Interface mutations in a minibinder designed against PpsA

The target was a segment of PpsA, a type I polyketide synthase of phthiocerol and phenolphthiocerol synthesis in actinomycetes. The site was a largely helical surface with adjoining loops.

Target sequence: MSETDLAAYRLTPDLVRSWLVERVADYLRCPAEEIDADAPLTEYGLDSVYAFALCGDIEETLGLTVEPTLLWEADSLAAVAAELVALAGK

Starting binder sequence (88 residues): PSVKDILVEAIAAKRGGDRRLFERLRRMIERRAGEMPSKMYRAMLVLLRMDSYEQQLRFINELLETDLVGEEARAFLREVREAIRAMQ

Folding the sequences together gives this model.
Amino acid sequence: MSETDLAAYRLTPDLVRSWLVERVADYLRCPAEEIDADAPLTEYGLDSVYAFALCGDIEETLGLTVEPTLLWEADSLAAVAAELVALAGK
Amino acid sequence: PSVKDILVEAIAAKRGGDRRLFERLRRMIERRAGEMPSKMYRAMLVLLRMDSYEQQLRFINELLETDLVGEEARAFLREVREAIRAMQ
């Protein structure tokens, strides 16, 4: 059984937020401690290619199909996490 | 028409300021989302959001330098890149 099935039943904003921080840290090749989930997304260069990559990771890990506009219109990774939890509860 | 042809026309319509045509072509692409790999569709959405050929070419070049997309999407992106270059 994949971790994805169990993760879907236990999604909380804090869990998703931490996961997003780890994804962005991986893209930027920096420690997760350097990512501020409340900072504006433009600070991390989540423009074209990283937005593309993050949408793919969201689909593969959380089972949610999201368009890149979610990332471009969000105020922060924390806001993205809240939106993803809301989408998963539908 | 092929999804590539619709995308290229949509990009040109946006550059030409024909927002009504652009939105119609964008919706045609969205109705065909199931006909392509999800990562190809996602790349098309990124390209449609961009406002300049320079931004679009940069995105394609950068994405092709990664391993994030498979061969079908890579071939598609190369074709779109050539079409955009021809429109500059």

On the target, the site comprised Ser48, Val49, Ala51, Phe52, Ala53, Cys55, Gly56, Glu59, Glu60, Pro68 and Trp72 in helices, and Asp47, Thr65, Val66 and Glu67 in loops. All structures were computed, and every binding outcome was a prediction drawn from a modeled interface rather than a measurement. Each design was made from and compared with the template, meaning the best design up to that point.

Following Val46Phe+Glu62Phe, design 1 was predicted to bind more tightly than the starting binder, and it became the template. The starting binder could not be placed reliably on the target. Now Phe46, in binder helix 3, lay against target Ala51, Phe52, Pro68 and Trp72, while Phe62, in helix 4, met target Val49. An aromatic ring at position 46 plausibly filled this nonpolar patch better than the short valine, although the comparison did not separate the two mutations.

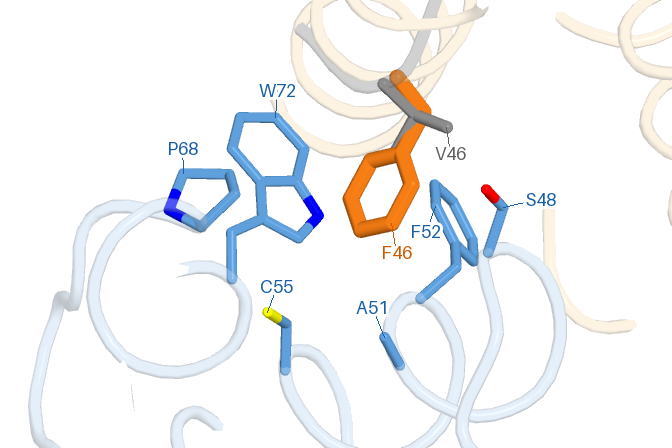
Val46Phe, with the old side chain in gray, the new one in orange, and target residues including Phe52, Pro68 and Trp72 in blue. These views use one predicted model apiece and draw its polar contacts as dashes; a bond that most other predictions lack is treated as absent in the text.

Design 2 tried Leu45Arg+Arg49Ala+Gln55Glu; modeled binding rose, and all three mutations were carried forward. In helix 3, Leu45 had only rested on target Pro68, whereas Arg45 also formed a salt bridge with target Glu59 and a hydrogen bond to the Val66 backbone. Ala49 kept its predecessor's contact with target Trp72 and added Pro68. Binder position 55, in helix 4, made no lasting contact in either form. Elsewhere, binder Arg42 reached target Gly56 and binder Phe46 reached Cys55, while binder Lys39 lost its salt bridge to Glu60 and binder Phe59 left Val49. The new polar bonds and packing may have outweighed these losses.

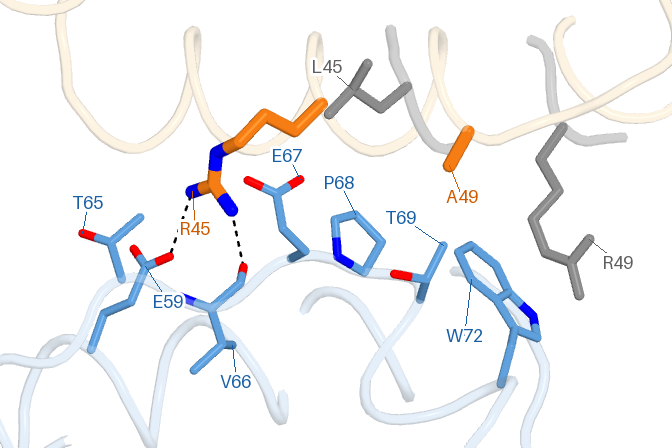
Leu45Arg+Arg49Ala with target Glu59, Val66, Pro68 and Trp72.

Carrying Phe46Arg+Val69Met, design 3 formed a far weaker predicted interaction than the template and was set aside. Phe46 had occupied the patch of target Ala51, Phe52, Cys55, Pro68 and Trp72, and binder loop residue Val69 had leaned on Phe52. The variant had no dependable binding geometry. Burying a charge in that patch was a likely cause, though the longer methionine may have contributed.

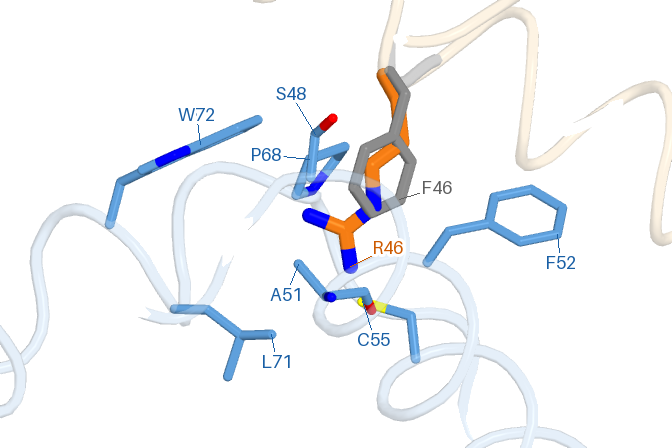
Phe46Arg laid onto the template's pose, with target Ala51, Phe52, Cys55, Pro68 and Trp72.

In design 4, the Arg42Ile+Ala49Asp+Phe59Val variant, computed binding was far weaker than in the template. Arg42, in helix 3, had stretched across target Phe52, Cys55 and Gly56 to pair with Glu59. Ala49 had touched target Pro68 and Trp72, and Phe59, in helix 4, had covered target Ser48 and Phe52. No reliable complex emerged, perhaps because the mutations together removed a salt bridge, reduced packing and put a carboxylate against nonpolar rings.

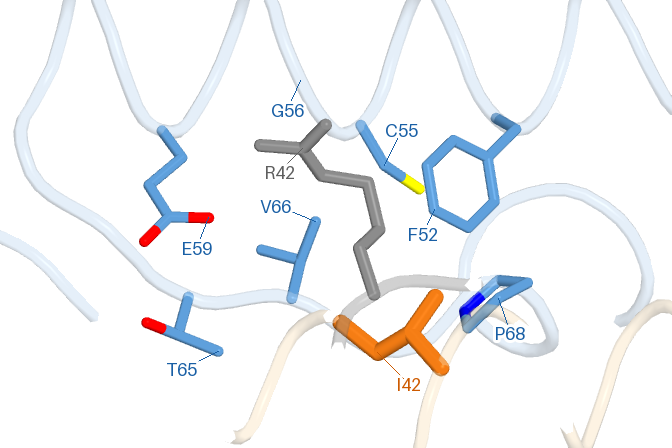
Arg42Ile with target Phe52, Cys55, Gly56 and Glu59.

Between the template and design 5, the Leu68Trp variant, the better predicted binder was the template. Binder loop residue Leu68 had contacted target Phe52 and Ala53, but tryptophan retained only Ala53. The indole was probably too bulky to settle beside Phe52 as leucine had.

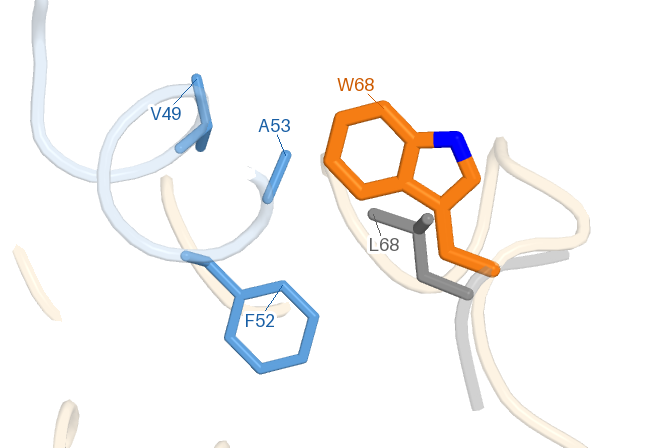
Leu68Trp with target Val49, Phe52 and Ala53.

Following Arg45Thr+Phe46Tyr+Leu63Ile, design 6 was expected to bind far less tightly and was not kept. Its position on the target was uncertain. Threonine was presumably too short to replace the bonds from Arg45 to target Glu59 and Val66, and tyrosine would have brought a hydroxyl into the nonpolar patch. Isoleucine also changed the branching where Leu63, in helix 4, had met target Phe52. Any of these could have contributed.

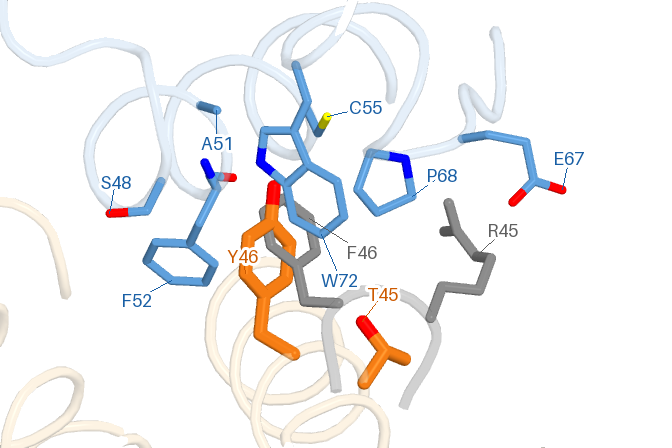
Arg45Thr+Phe46Tyr with target Phe52, Cys55, Glu67, Pro68 and Trp72.

Design 7 tried Phe62Glu; predicted binding rose, giving a new template. Restoring the starting glutamate gave up packing on target Val49 and placed a negative charge near target Asp47, and binder Ala43 lost contact with target Phe52. These contacts did not explain the gain. The result did suggest that design 1 had owed its advantage to Phe46 rather than Phe62.

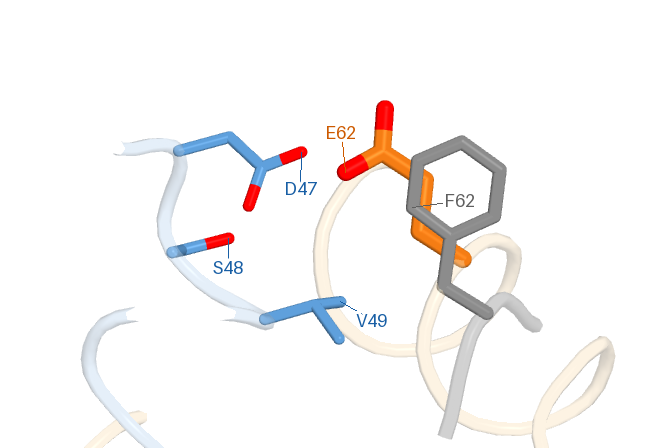
Phe62Glu with target Asp47, Ser48 and Val49.

Carrying Thr66Ser, design 8 formed a modeled interaction that roughly matched that of the template, which was retained. Thr66, in a binder loop, had only grazed target Val49, and serine made no persistent contact. The lost methyl group appeared to matter little at this edge of the interface.

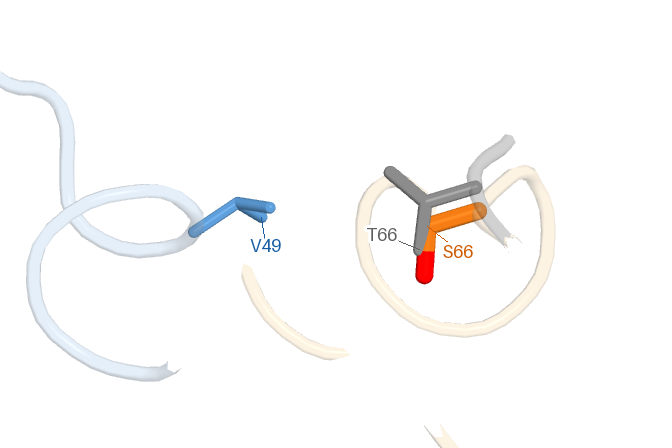
Thr66Ser with target Val49.

In design 9, the Lys39Asp variant, predicted binding was stronger than in the template, and the mutation was kept. Lys39, in helix 3, had brushed target Phe52 and Glu60, whereas Asp39 brushed only Phe52. Binder Ala43 regained its packing on Phe52. Aspartate can stabilize the beginning of a helix and may have helped seat this one, but its own contacts offered no clear explanation.

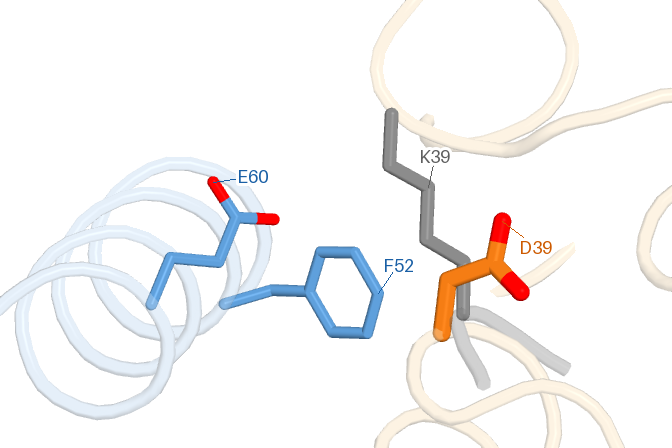
Lys39Asp with target Phe52 and Glu60.

Of the template and design 10, the Tyr41Gln+Ala43Phe variant, neither was clearly the better predicted binder, so the template stood. In helix 3, Gln41 lost the faint contact that tyrosine had made with target Thr65, and Phe43 merely skimmed target Phe52, against which alanine had packed. Binder Arg45 also lost its hydrogen bond to target Val66. The pair was tolerated, but the larger ring brought no closer packing.

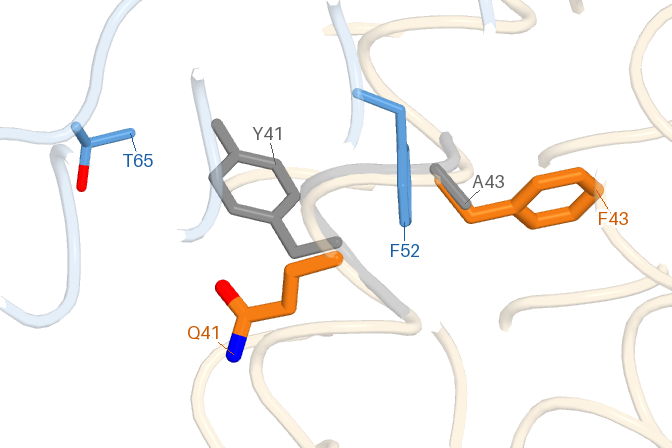
Tyr41Gln+Ala43Phe with target Phe52 and Thr65.

Following Tyr41Asp+Arg42His+Phe46Trp, design 11 was predicted to bind far less tightly and was dropped. Asp41 no longer reached target Thr65. His42 stayed on target Phe52 and Cys55 but lost Gly56 and the Glu59 salt bridge. Trp46 touched the same residues as phenylalanine, while binder Phe59 came away from target Ser48. The missing salt bridge and crowding by the indole were both plausible causes.

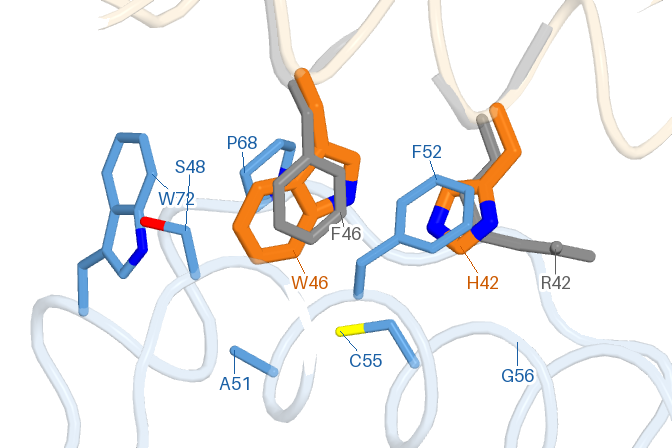
Arg42His+Phe46Trp with target Phe52, Cys55, Gly56, Pro68 and Trp72.

Design 12 tried Arg42Glu+Leu63Lys; modeled binding fell steeply, and the template was unchanged. No trustworthy placement was obtained. In the earlier geometry, Glu42 would have faced target Glu59 with a like charge in place of a salt bridge, and Lys63 would have brought a charge to where leucine had packed on target Phe52.

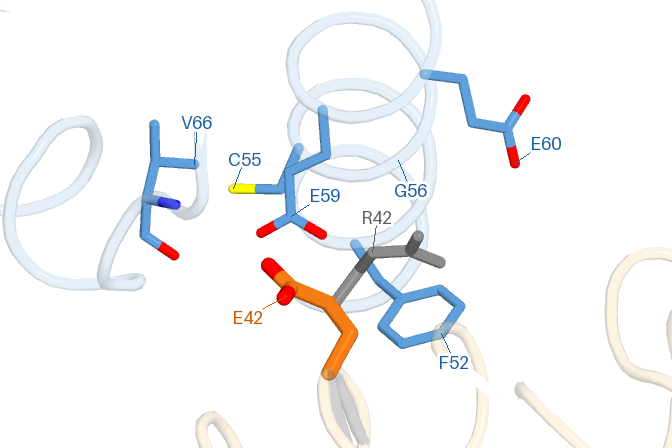
Arg42Glu laid onto the template's pose, with target Phe52, Cys55, Gly56, Glu59 and Glu60.

Carrying Arg42Phe, design 13 formed a far weaker computed interaction than the template and was discarded. Phenylalanine covered target Phe52, Cys55, Gly56 and Glu59 as arginine had, and binder Ala49 picked up contact with target Trp72, but the salt bridge from position 42 was gone. This single mutation implied that packing was not enough there, and that the positive charge beside Glu59 mattered.

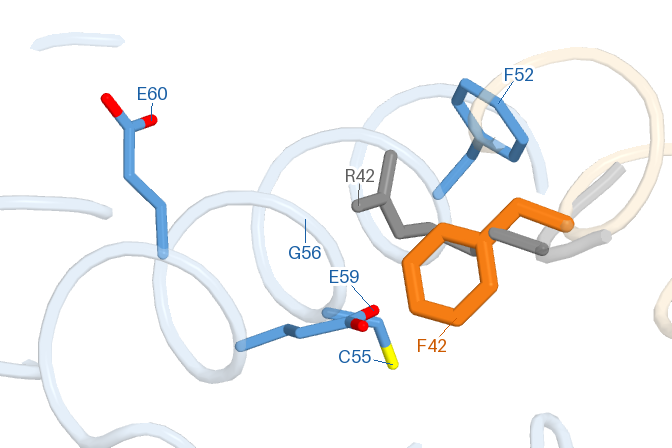
Arg42Phe with target Phe52, Cys55, Gly56 and Glu59.

In design 14, the Phe46Lys variant, predicted binding was far weaker than in the template. Without the ring that had nestled among target Ala51, Phe52, Cys55, Pro68 and Trp72, the binder had no well-defined position. A flexible, charged side chain seemed unsuited to this hydrophobic patch, consistent with the arginine in design 3.

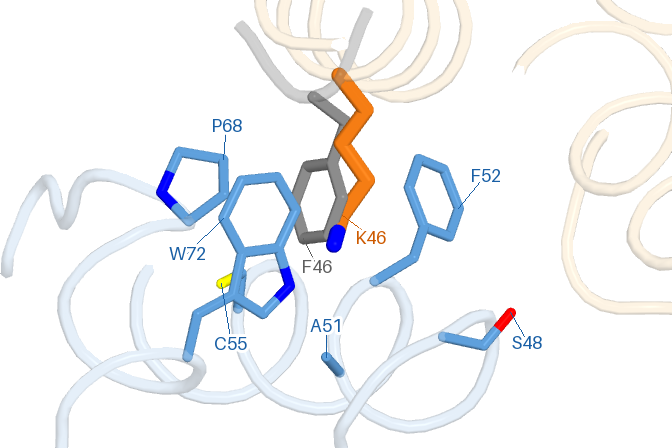
Phe46Lys with target Ala51, Phe52, Cys55, Pro68 and Trp72.

Between the template and design 15, the Arg45His variant, the better modeled binder was the template. Histidine remained on target Pro68 and formed a hydrogen bond to Glu67, but lost the Glu59 salt bridge and the bond to the Val66 backbone. Being shorter and mostly neutral, it apparently compensated only in part.

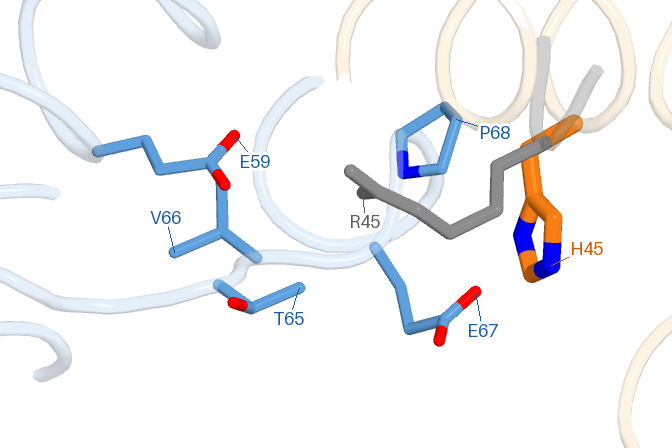
Arg45His with target Glu59, Val66, Glu67 and Pro68.

Following Leu63Phe, design 16 was expected to bind far less tightly and was not adopted. Leucine had touched only target Phe52, whereas phenylalanine also reached Ser48 and Val49. Binder Glu62 gained contact with Val49, but binder Phe59 lost Ser48. The larger ring may have disturbed the fit of helix 4 despite touching more of the target.

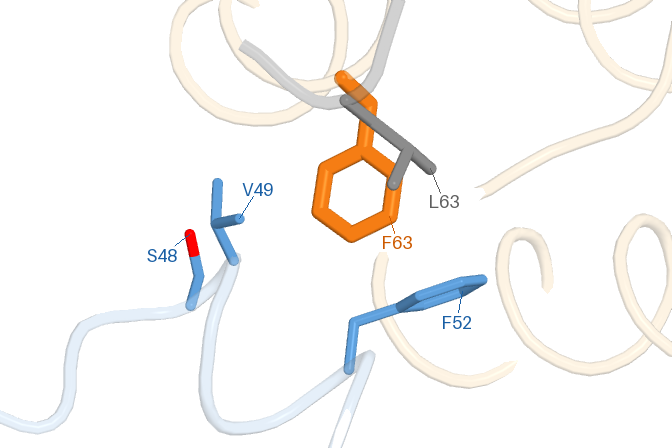
Leu63Phe with target Ser48, Val49 and Phe52.

Design 17 tried Arg42Met+Ala43Tyr; computed binding dropped sharply, leaving the template in place. The variant could not be positioned with confidence. Methionine lacked the charge that had paired Arg42 with target Glu59, and tyrosine added bulk where Ala43 had met target Phe52. Since design 10 had tolerated a ring at position 43, the loss of arginine was the likelier cause.

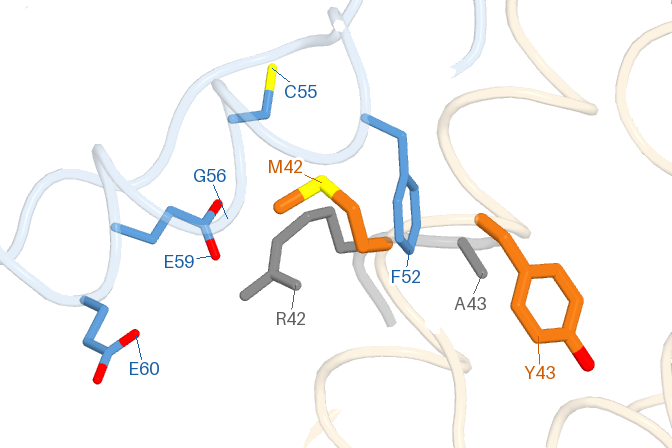
Arg42Met+Ala43Tyr with target Phe52, Cys55, Gly56 and Glu59.

Carrying Asp39Tyr+Met50Tyr, design 18 formed a predicted interaction about as strong as that of the template, which was retained. Tyr39, like aspartate, only grazed target Phe52. At binder loop position 50, a light contact with target Ser48 gave way to packing on Trp72. Binder Arg45 gained a salt bridge with target Glu67, binder Ala49 met Trp72, and binder Glu62 no longer lay near Asp47, while binder Phe59 lost Ser48. The contacts did not reveal why these mostly favorable changes brought no advantage.

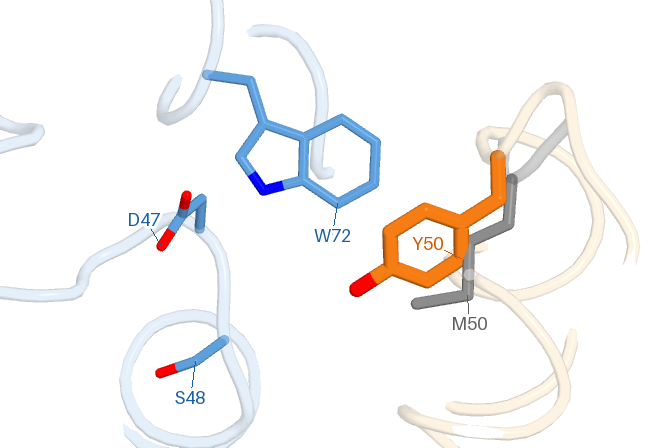
Met50Tyr with target Asp47, Ser48 and Trp72.

The best design overall was design 9, which differed from the start by Lys39Asp+Leu45Arg+Val46Phe+Arg49Ala+Gln55Glu. It had a confidently modeled interface and was predicted to bind far better than the starting binder.

Final binder sequence: PSVKDILVEAIAAKRGGDRRLFERLRRMIERRAGEMPSDMYRAMRFLLAMDSYEEQLRFINELLETDLVGEEARAFLREVREAIRAMQ

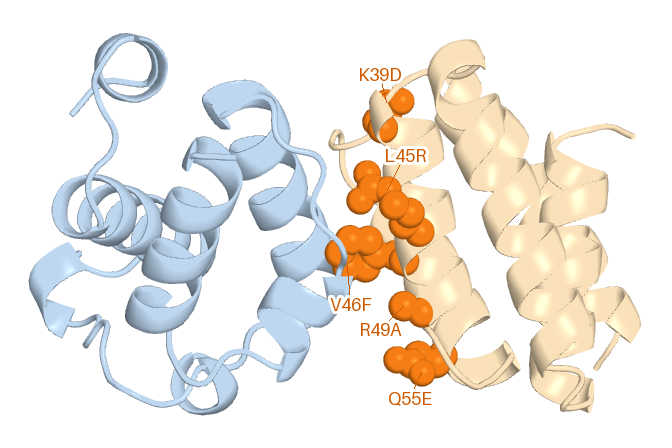
The final complex, with the target in pale blue, the binder in pale orange, and side chains that differ from the start as orange spheres.

Taken together, the predictions favored a binder that surrounded target Phe52 with nonpolar groups and met target Glu59 with positive charge. Binder helix 3 carried the center of the interface: phenylalanine at 46 for the patch between target Phe52, Pro68 and Trp72, and arginines at 42 and 45 that combined packing with salt bridges. Binder Ala43 and Ala49 packed alongside, while Phe59, Leu63, Leu68 and Val69 completed the hydrophobic cover of Phe52. At the binder's rim, aspartate was preferred to lysine at 39 and glutamate to phenylalanine at 62, and positions 41, 43, 50 and 66 tolerated some change. The predictions argued against placing a charge at 46, replacing either arginine, or enlarging the leucines at 63 and 68 to aromatic residues.